# Minibinder designs against a DinB-like protein

The target was a DinB-like domain-containing protein from Isosphaeraceae.

Target sequence: MSPKDVLRSNLEVSRFIVDGYLADFSDGDLLVRPLPGMNHVAWQLGHLIGSERHFAELVHPGGSPPLPEGFAEAHAKEAAGVDDPSKFKTLAEYRSIWEQQRAATLAALDAAPEADLDKADPEKYPDYAPTISRILLLIGTHPVMHVGQFVAVRRVQGKPIIM

Starting binder: GFSSDDDFFDFLDFDGDGDMSAEEFMEMLEELKDEELNDDQAEFFKQYALLKIMYFASKGVSDEDLSNVNQLIMDVMAQYIRQLRNQ

All structures and outcomes here came from computational prediction, and no binding was measured.

## Helix 4 and the rim of the site

The first mutant swapped D to S at position 75 and Y to N at position 80, and came out far behind the starting sequence in the prediction. In the binder's fourth helix, D75 had formed a salt bridge with the target's R134, and Y80 had rested on its V6. The mutant could not be placed reliably, and the lost charge and lost ring were both plausible causes.

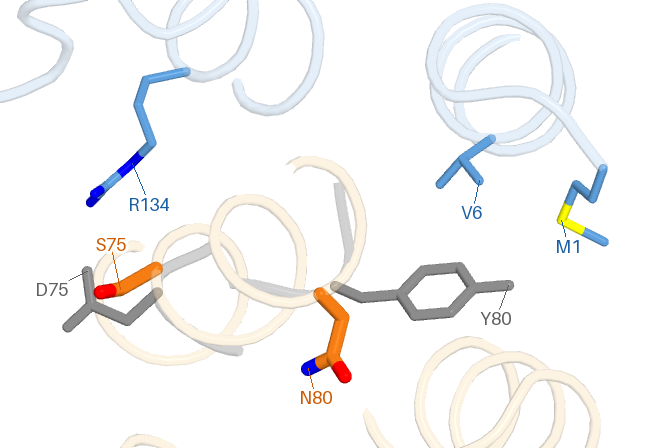
D to S at 75 and Y to N at 80, overlaid on the parent's pose near target V6 and R134, with old side chains gray, new ones orange and target residues blue. The close-ups each come from a single predicted structure, whose polar contacts are dashed; the discussion ignores those that don't recur across predictions.

Swapping M to F at position 74 and R to Y at position 85 made predicted binding much weaker. M74 had lain against target L137 and L138, while R85 had touched P3 and A115, hydrogen-bonded to the E114 backbone and paired with D118. With rigid rings replacing both flexible chains, no trustworthy complex emerged.

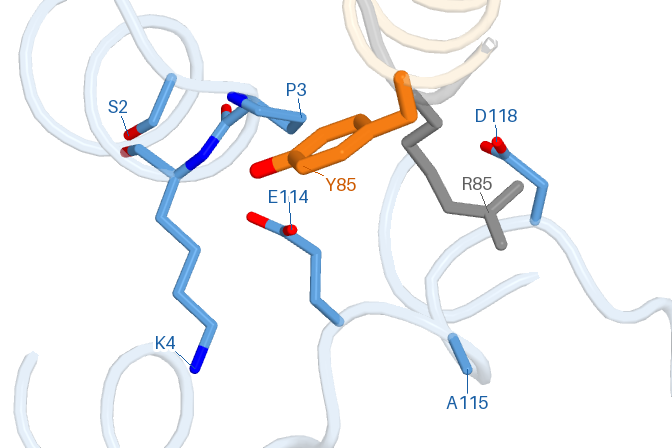
R to Y at 85, overlaid on the parent's pose beside target P3, E114, A115 and D118.

A mutant with M to Q at position 74 and M to F at position 77 fell behind in the prediction. Both new side chains kept the old partners, target L137 and L138 for Q74 and L137 for F77. However, binder I53 left target T141, and binder Q71 lost its hydrogen bond to the Y128 backbone. A polar amide among leucines, or the bulkier ring, may have disturbed the fit.

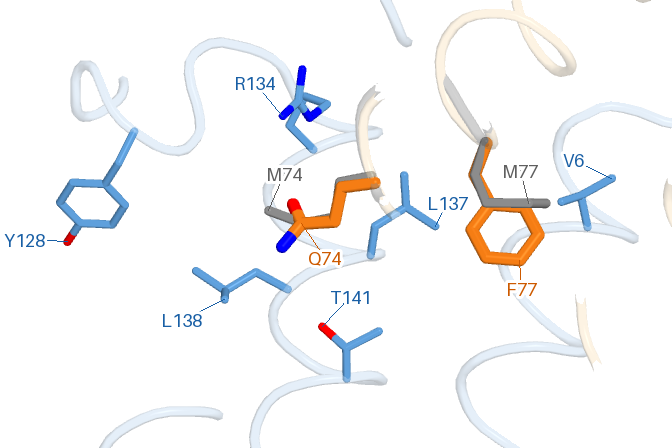
M to Q at 74 and M to F at 77, with target L137 and L138.

Predicted binding was also weaker with E to Y at position 43, in helix 3. Either side chain only grazed target M1 and S9, and binder Q47 gained a contact with V13. These contacts did not explain the decline.

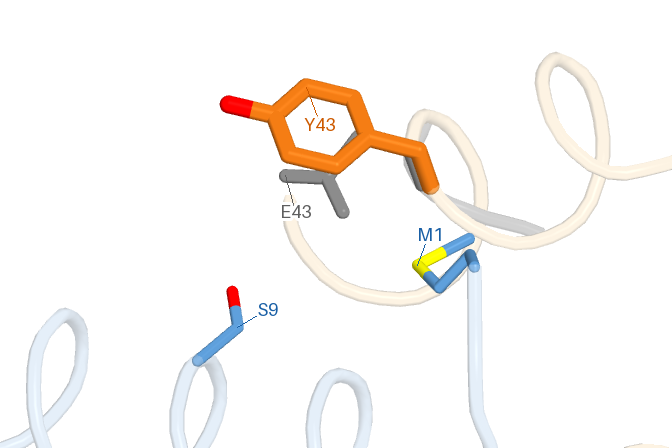
E to Y at 43, with target M1 and S9.

The swap of R to M at position 85 came out far ahead in the prediction, and this mutant became the parent sequence. Methionine gave up the hydrogen bond to target E114 and the salt bridge to D118, but lay against P3, A115 and D118. Further away, binder S58 gained contacts with target G148 and V151. A flexible nonpolar chain probably suited the proline and alanine surface, and exposed salt bridges often contribute little because water competes for both charges.

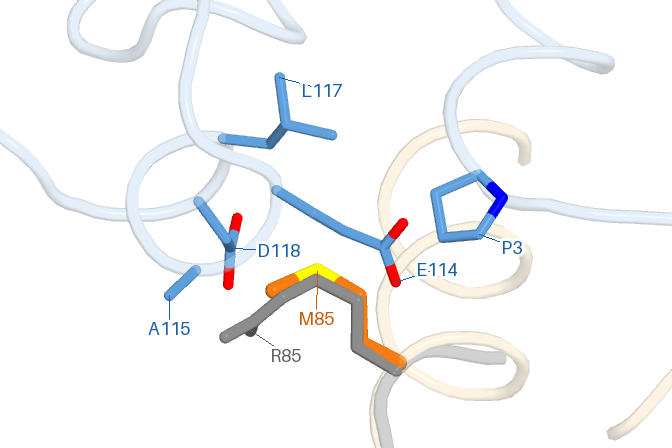
R to M at 85, with target P3, E114, A115 and D118.

With M to D at position 74, predicted binding was much weaker than for the new parent, and the binder's placement became uncertain. Methionine had covered target L137 and L138. A short, charged side chain would cover them poorly and be costly to remove from water.

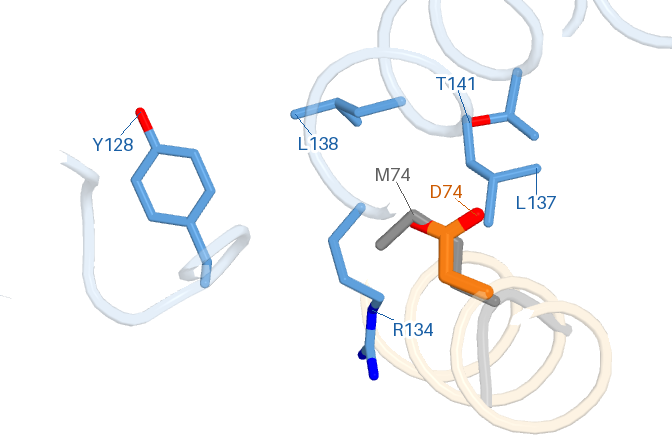
M to D at 74, overlaid on the parent's pose near target L137 and L138.

Combining Y to F at position 80 with R to Q at position 82 left the mutant far behind in the prediction. Y80 had contacted target V6, and R82 had formed a salt bridge with D118. No dependable pose remained to show whether the missing hydroxyl or the missing charge mattered more.

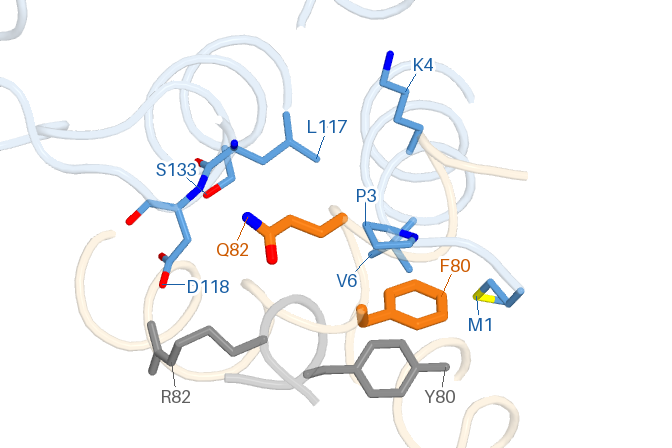
Y to F at 80 and R to Q at 82, overlaid on the parent's pose near target V6 and D118.

## Helix 3 and the surface around target M145

The swaps L to N at position 50 and S to V at position 58 weakened predicted binding sharply. L50 had nestled among target V13, S14, I17, T141 and V144, and S58 had sat against G148 and V151. The mutant's pose was unreliable. Asparagine seemed ill suited to the largely nonpolar pocket, though valine could also have crowded its site.

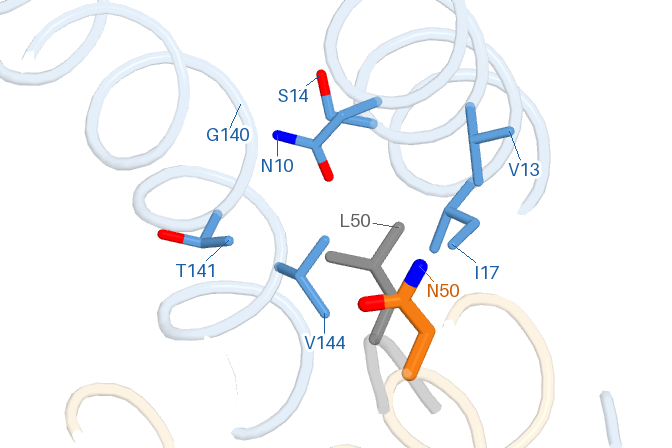
L to N at 50, with target V13, S14, I17, T141 and V144.

Predicted binding was essentially unchanged by L to I at position 66, so the parent sequence was kept. In the parent, this helix 4 leucine only brushed target M145. Isoleucine made fuller contact, but that brought no evident benefit.

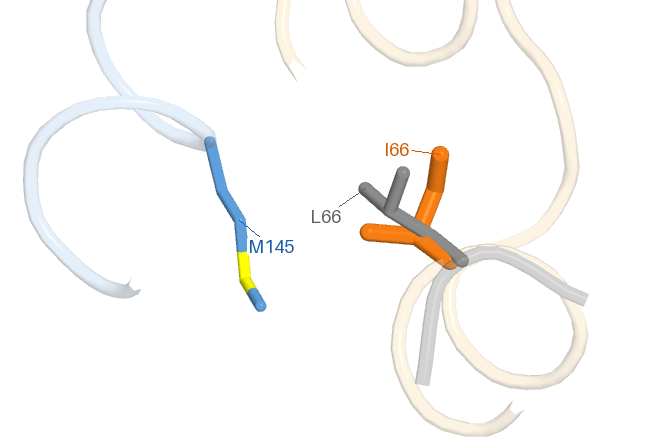
L to I at 66, with target M145.

A mutant carrying L to I at position 50 and D to N at position 75 came out far behind in the prediction. I50 held on to target V13 and I17 but lost S14, T141 and V144, while N75 replaced the salt bridge to R134 with a hydrogen bond. The binder shifted, drawing its K46 off target S9 and N10 and its I53 off T141. Either the branching closer to the backbone or the neutralized charge could have been responsible.

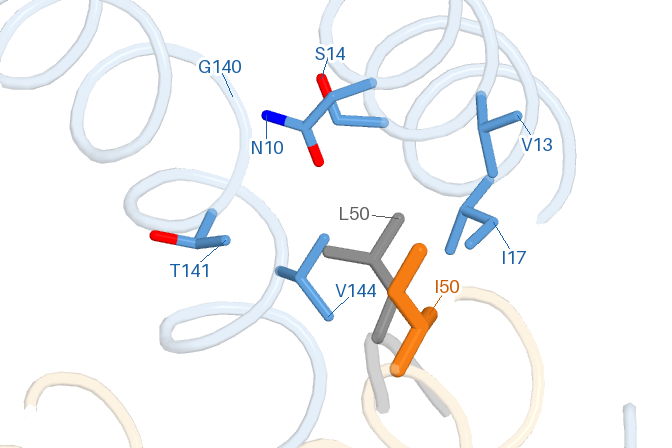
L to I at 50, with target V13, S14, I17, T141 and V144.

Much weaker predicted binding followed K to F at position 46 with A to Y at position 57. K46 had hydrogen-bonded to target S9 and lain along N10, whereas phenylalanine found no stable partner. Y57 met target G148 and Q149 in place of alanine's M145. Binder M54 gained I17, but I53 lost T141 and S58 lost G148 and V151, suggesting that helix 3 sat differently.

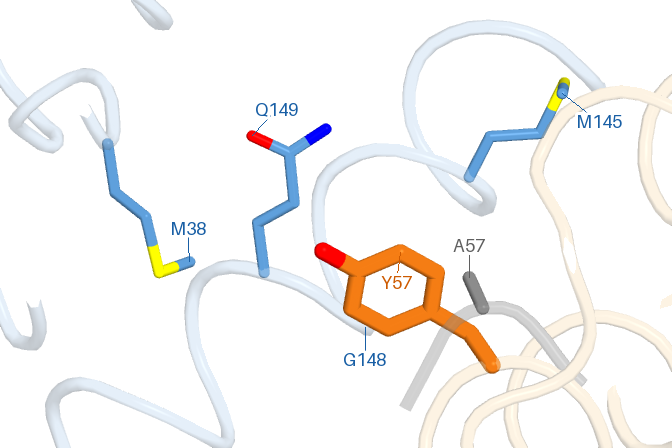
A to Y at 57, with target M145, G148 and Q149.

Swapping Q to R at position 47 and L to A at position 66 put the mutant behind in the prediction. Before and after, position 47 made only marginal contact with target V13, as did position 66 with M145. The contacts offered no explanation.

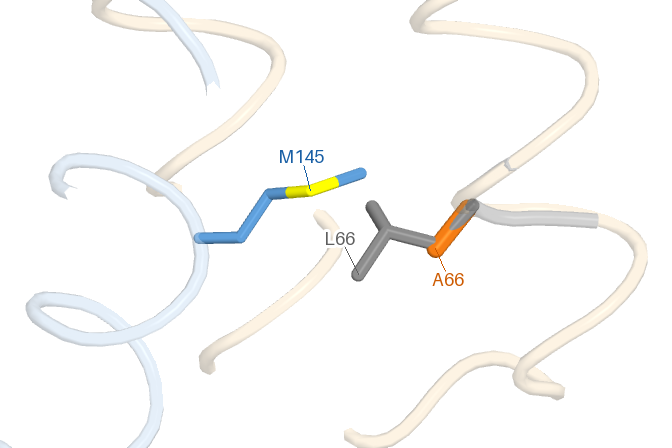
L to A at 66, with target M145.

On its own, A to V at position 57 gave weaker predicted binding. Valine kept target M145 and added G148, and binder M77 picked up N10. However, the neighboring binder residue S58 came away from G148 and V151, as it had in the mutant containing Y57. Even a little extra bulk appeared to hold this end of the helix off the target.

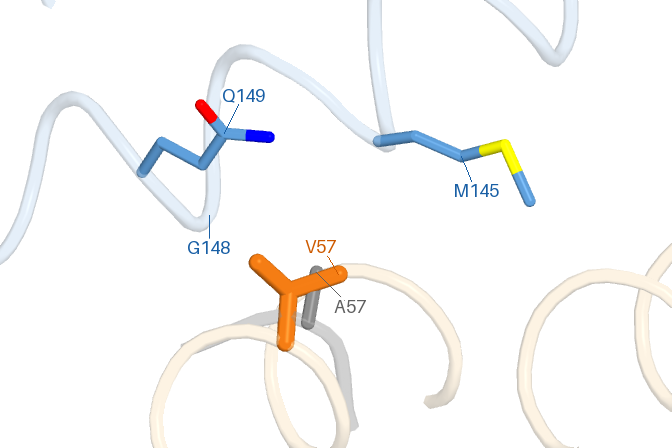
A to V at 57, with target M145, G148 and Q149.

## Around target Y21, R134 and V147

The mutant with M to A at position 54 and A to T at position 78 came out ahead in the prediction and became the parent sequence. M54 had reached target Y21, V147 and M163, of which alanine kept only Y21. A78 had simply rested on R134, whereas threonine hydrogen-bonded to it.

The surroundings adjusted too. Binder L51 gained target I17, N70 settled against T141, and the Q71 backbone bonded to R134, while L50 lost I17 and V144 and S58 lost G148. The new hydroxyl or the room freed at 54 may have helped, but neither swap was tested alone.

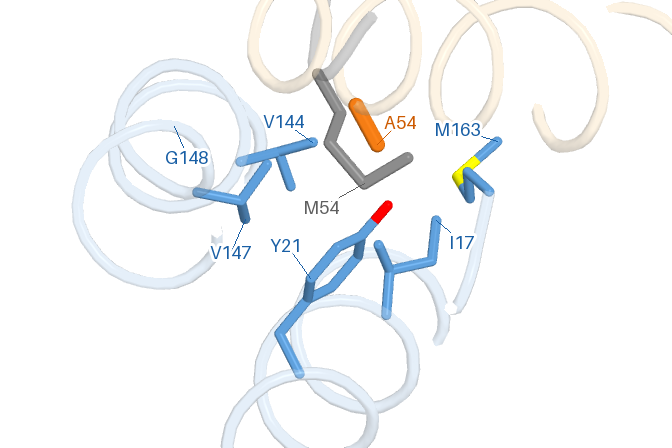
M to A at 54, with target I17, Y21, V147 and M163.

Against this parent, Q to F at position 71 made predicted binding far weaker. Glutamine had hydrogen-bonded to target R134 and the Y128 backbone, and phenylalanine merely leaned on Y128. Binder A54, A57 and N70 also lost their packing against Y21, M145 and T141, respectively. The amide's bonds had probably helped to position both helices.

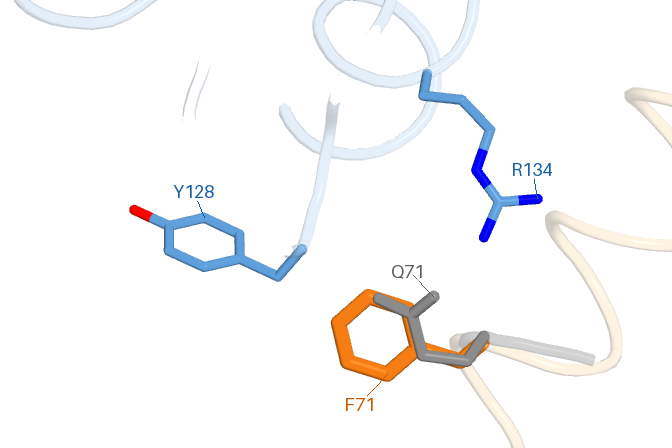
Q to F at 71, with target Y128 and R134.

The single swap D to T at position 75 fell far behind in the prediction and yielded no reliable pose. Threonine could not reproduce aspartate's salt bridge with target R134. Together with the earlier mutants containing serine and asparagine here, this pointed to a need for the negative charge.

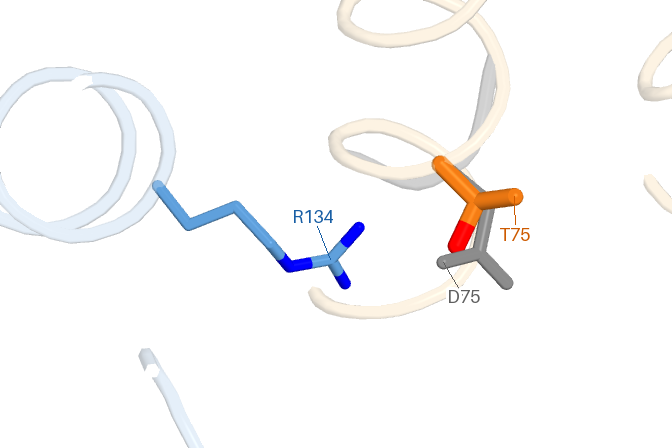
D to T at 75, overlaid on the parent's pose beside target R134.

For A to E at position 57, predicted binding dropped steeply. Glutamate touched target H146 and G148 as well as alanine's partner M145, but formed no salt bridge. Binder A54 moved from Y21 to V147, E43 bonded to S9, and Q47 met V13. The added contacts did not compensate, probably because this tight spot suited neither bulk nor an unpaired charge.

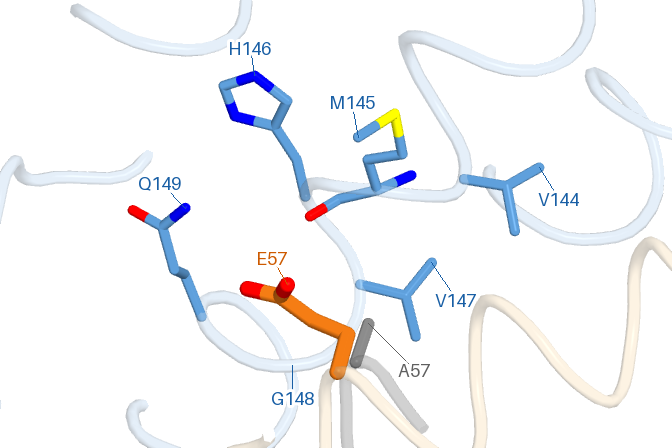
E in place of A at 57, with target M145, H146 and G148.

Predicted binding was much weaker with M to W at position 74. Tryptophan retained target L137 and L138, reached R134 and hydrogen-bonded to T141, and binder A57 gained V147. Yet binder Q71 lost its bond to the Y128 backbone and its own backbone's bond to R134, and A54 left Y21. The large ring seemed to make its contacts at the expense of its neighbors.

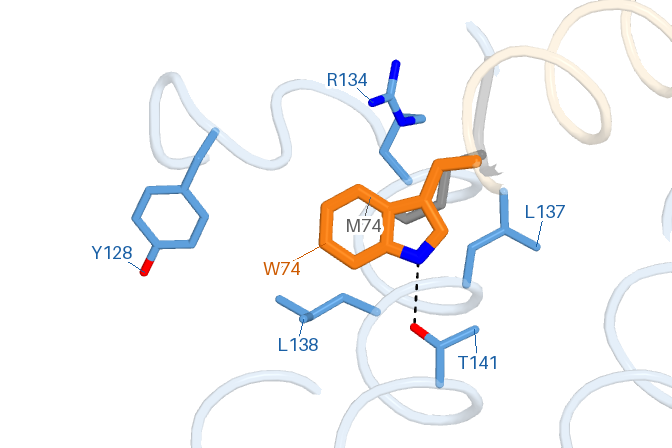
M to W at 74, with target R134, L137, L138 and T141.

## The whole complex

The best design carried R to M at position 85, M to A at position 54 and A to T at position 78. It came out far ahead of the start in the prediction, with a confidently modelled interface.

Final binder: GFSSDDDFFDFLDFDGDGDMSAEEFMEMLEELKDEELNDDQAEFFKQYALLKIAYFASKGVSDEDLSNVNQLIMDVMTQYIRQLMNQ

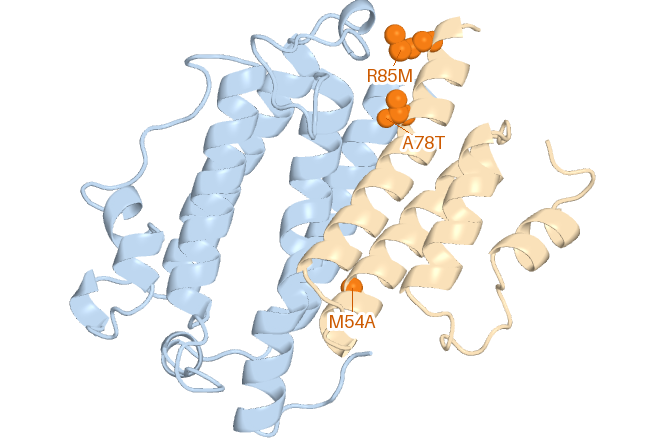
The final complex, with the target pale blue, the binder pale orange and side chains that differ from the start as orange spheres.

## What the target wanted

The predictions favored a nonpolar center flanked by specific polar contacts. On binder helix 4, flexible methionine at 74 suited target L137 and L138, and every mutant with a polar, charged or aromatic replacement fell behind. Target R134 called for a negative charge at 75 and a hydrogen-bonding amide at 71. It also engaged the hydroxyl of T78, a swap favored together with alanine at 54.

Toward the binder's C terminus, methionine at 85 was much preferred to arginine beside target P3. Binder Y80 and I81 covered V6, and R82 paired with D118, though their individual contributions were not isolated.

On helix 3, the predictions favored keeping position 57 as small as alanine against target M145. They also supported retaining L50 against V13 and T141 and K46 at S9, although those were changed only alongside other swaps. The main things to avoid were neutralizing the binder's D75, removing its Q71 amide, and adding bulk or charge at 57 or 74, where even extra contacts came with weaker predicted binding.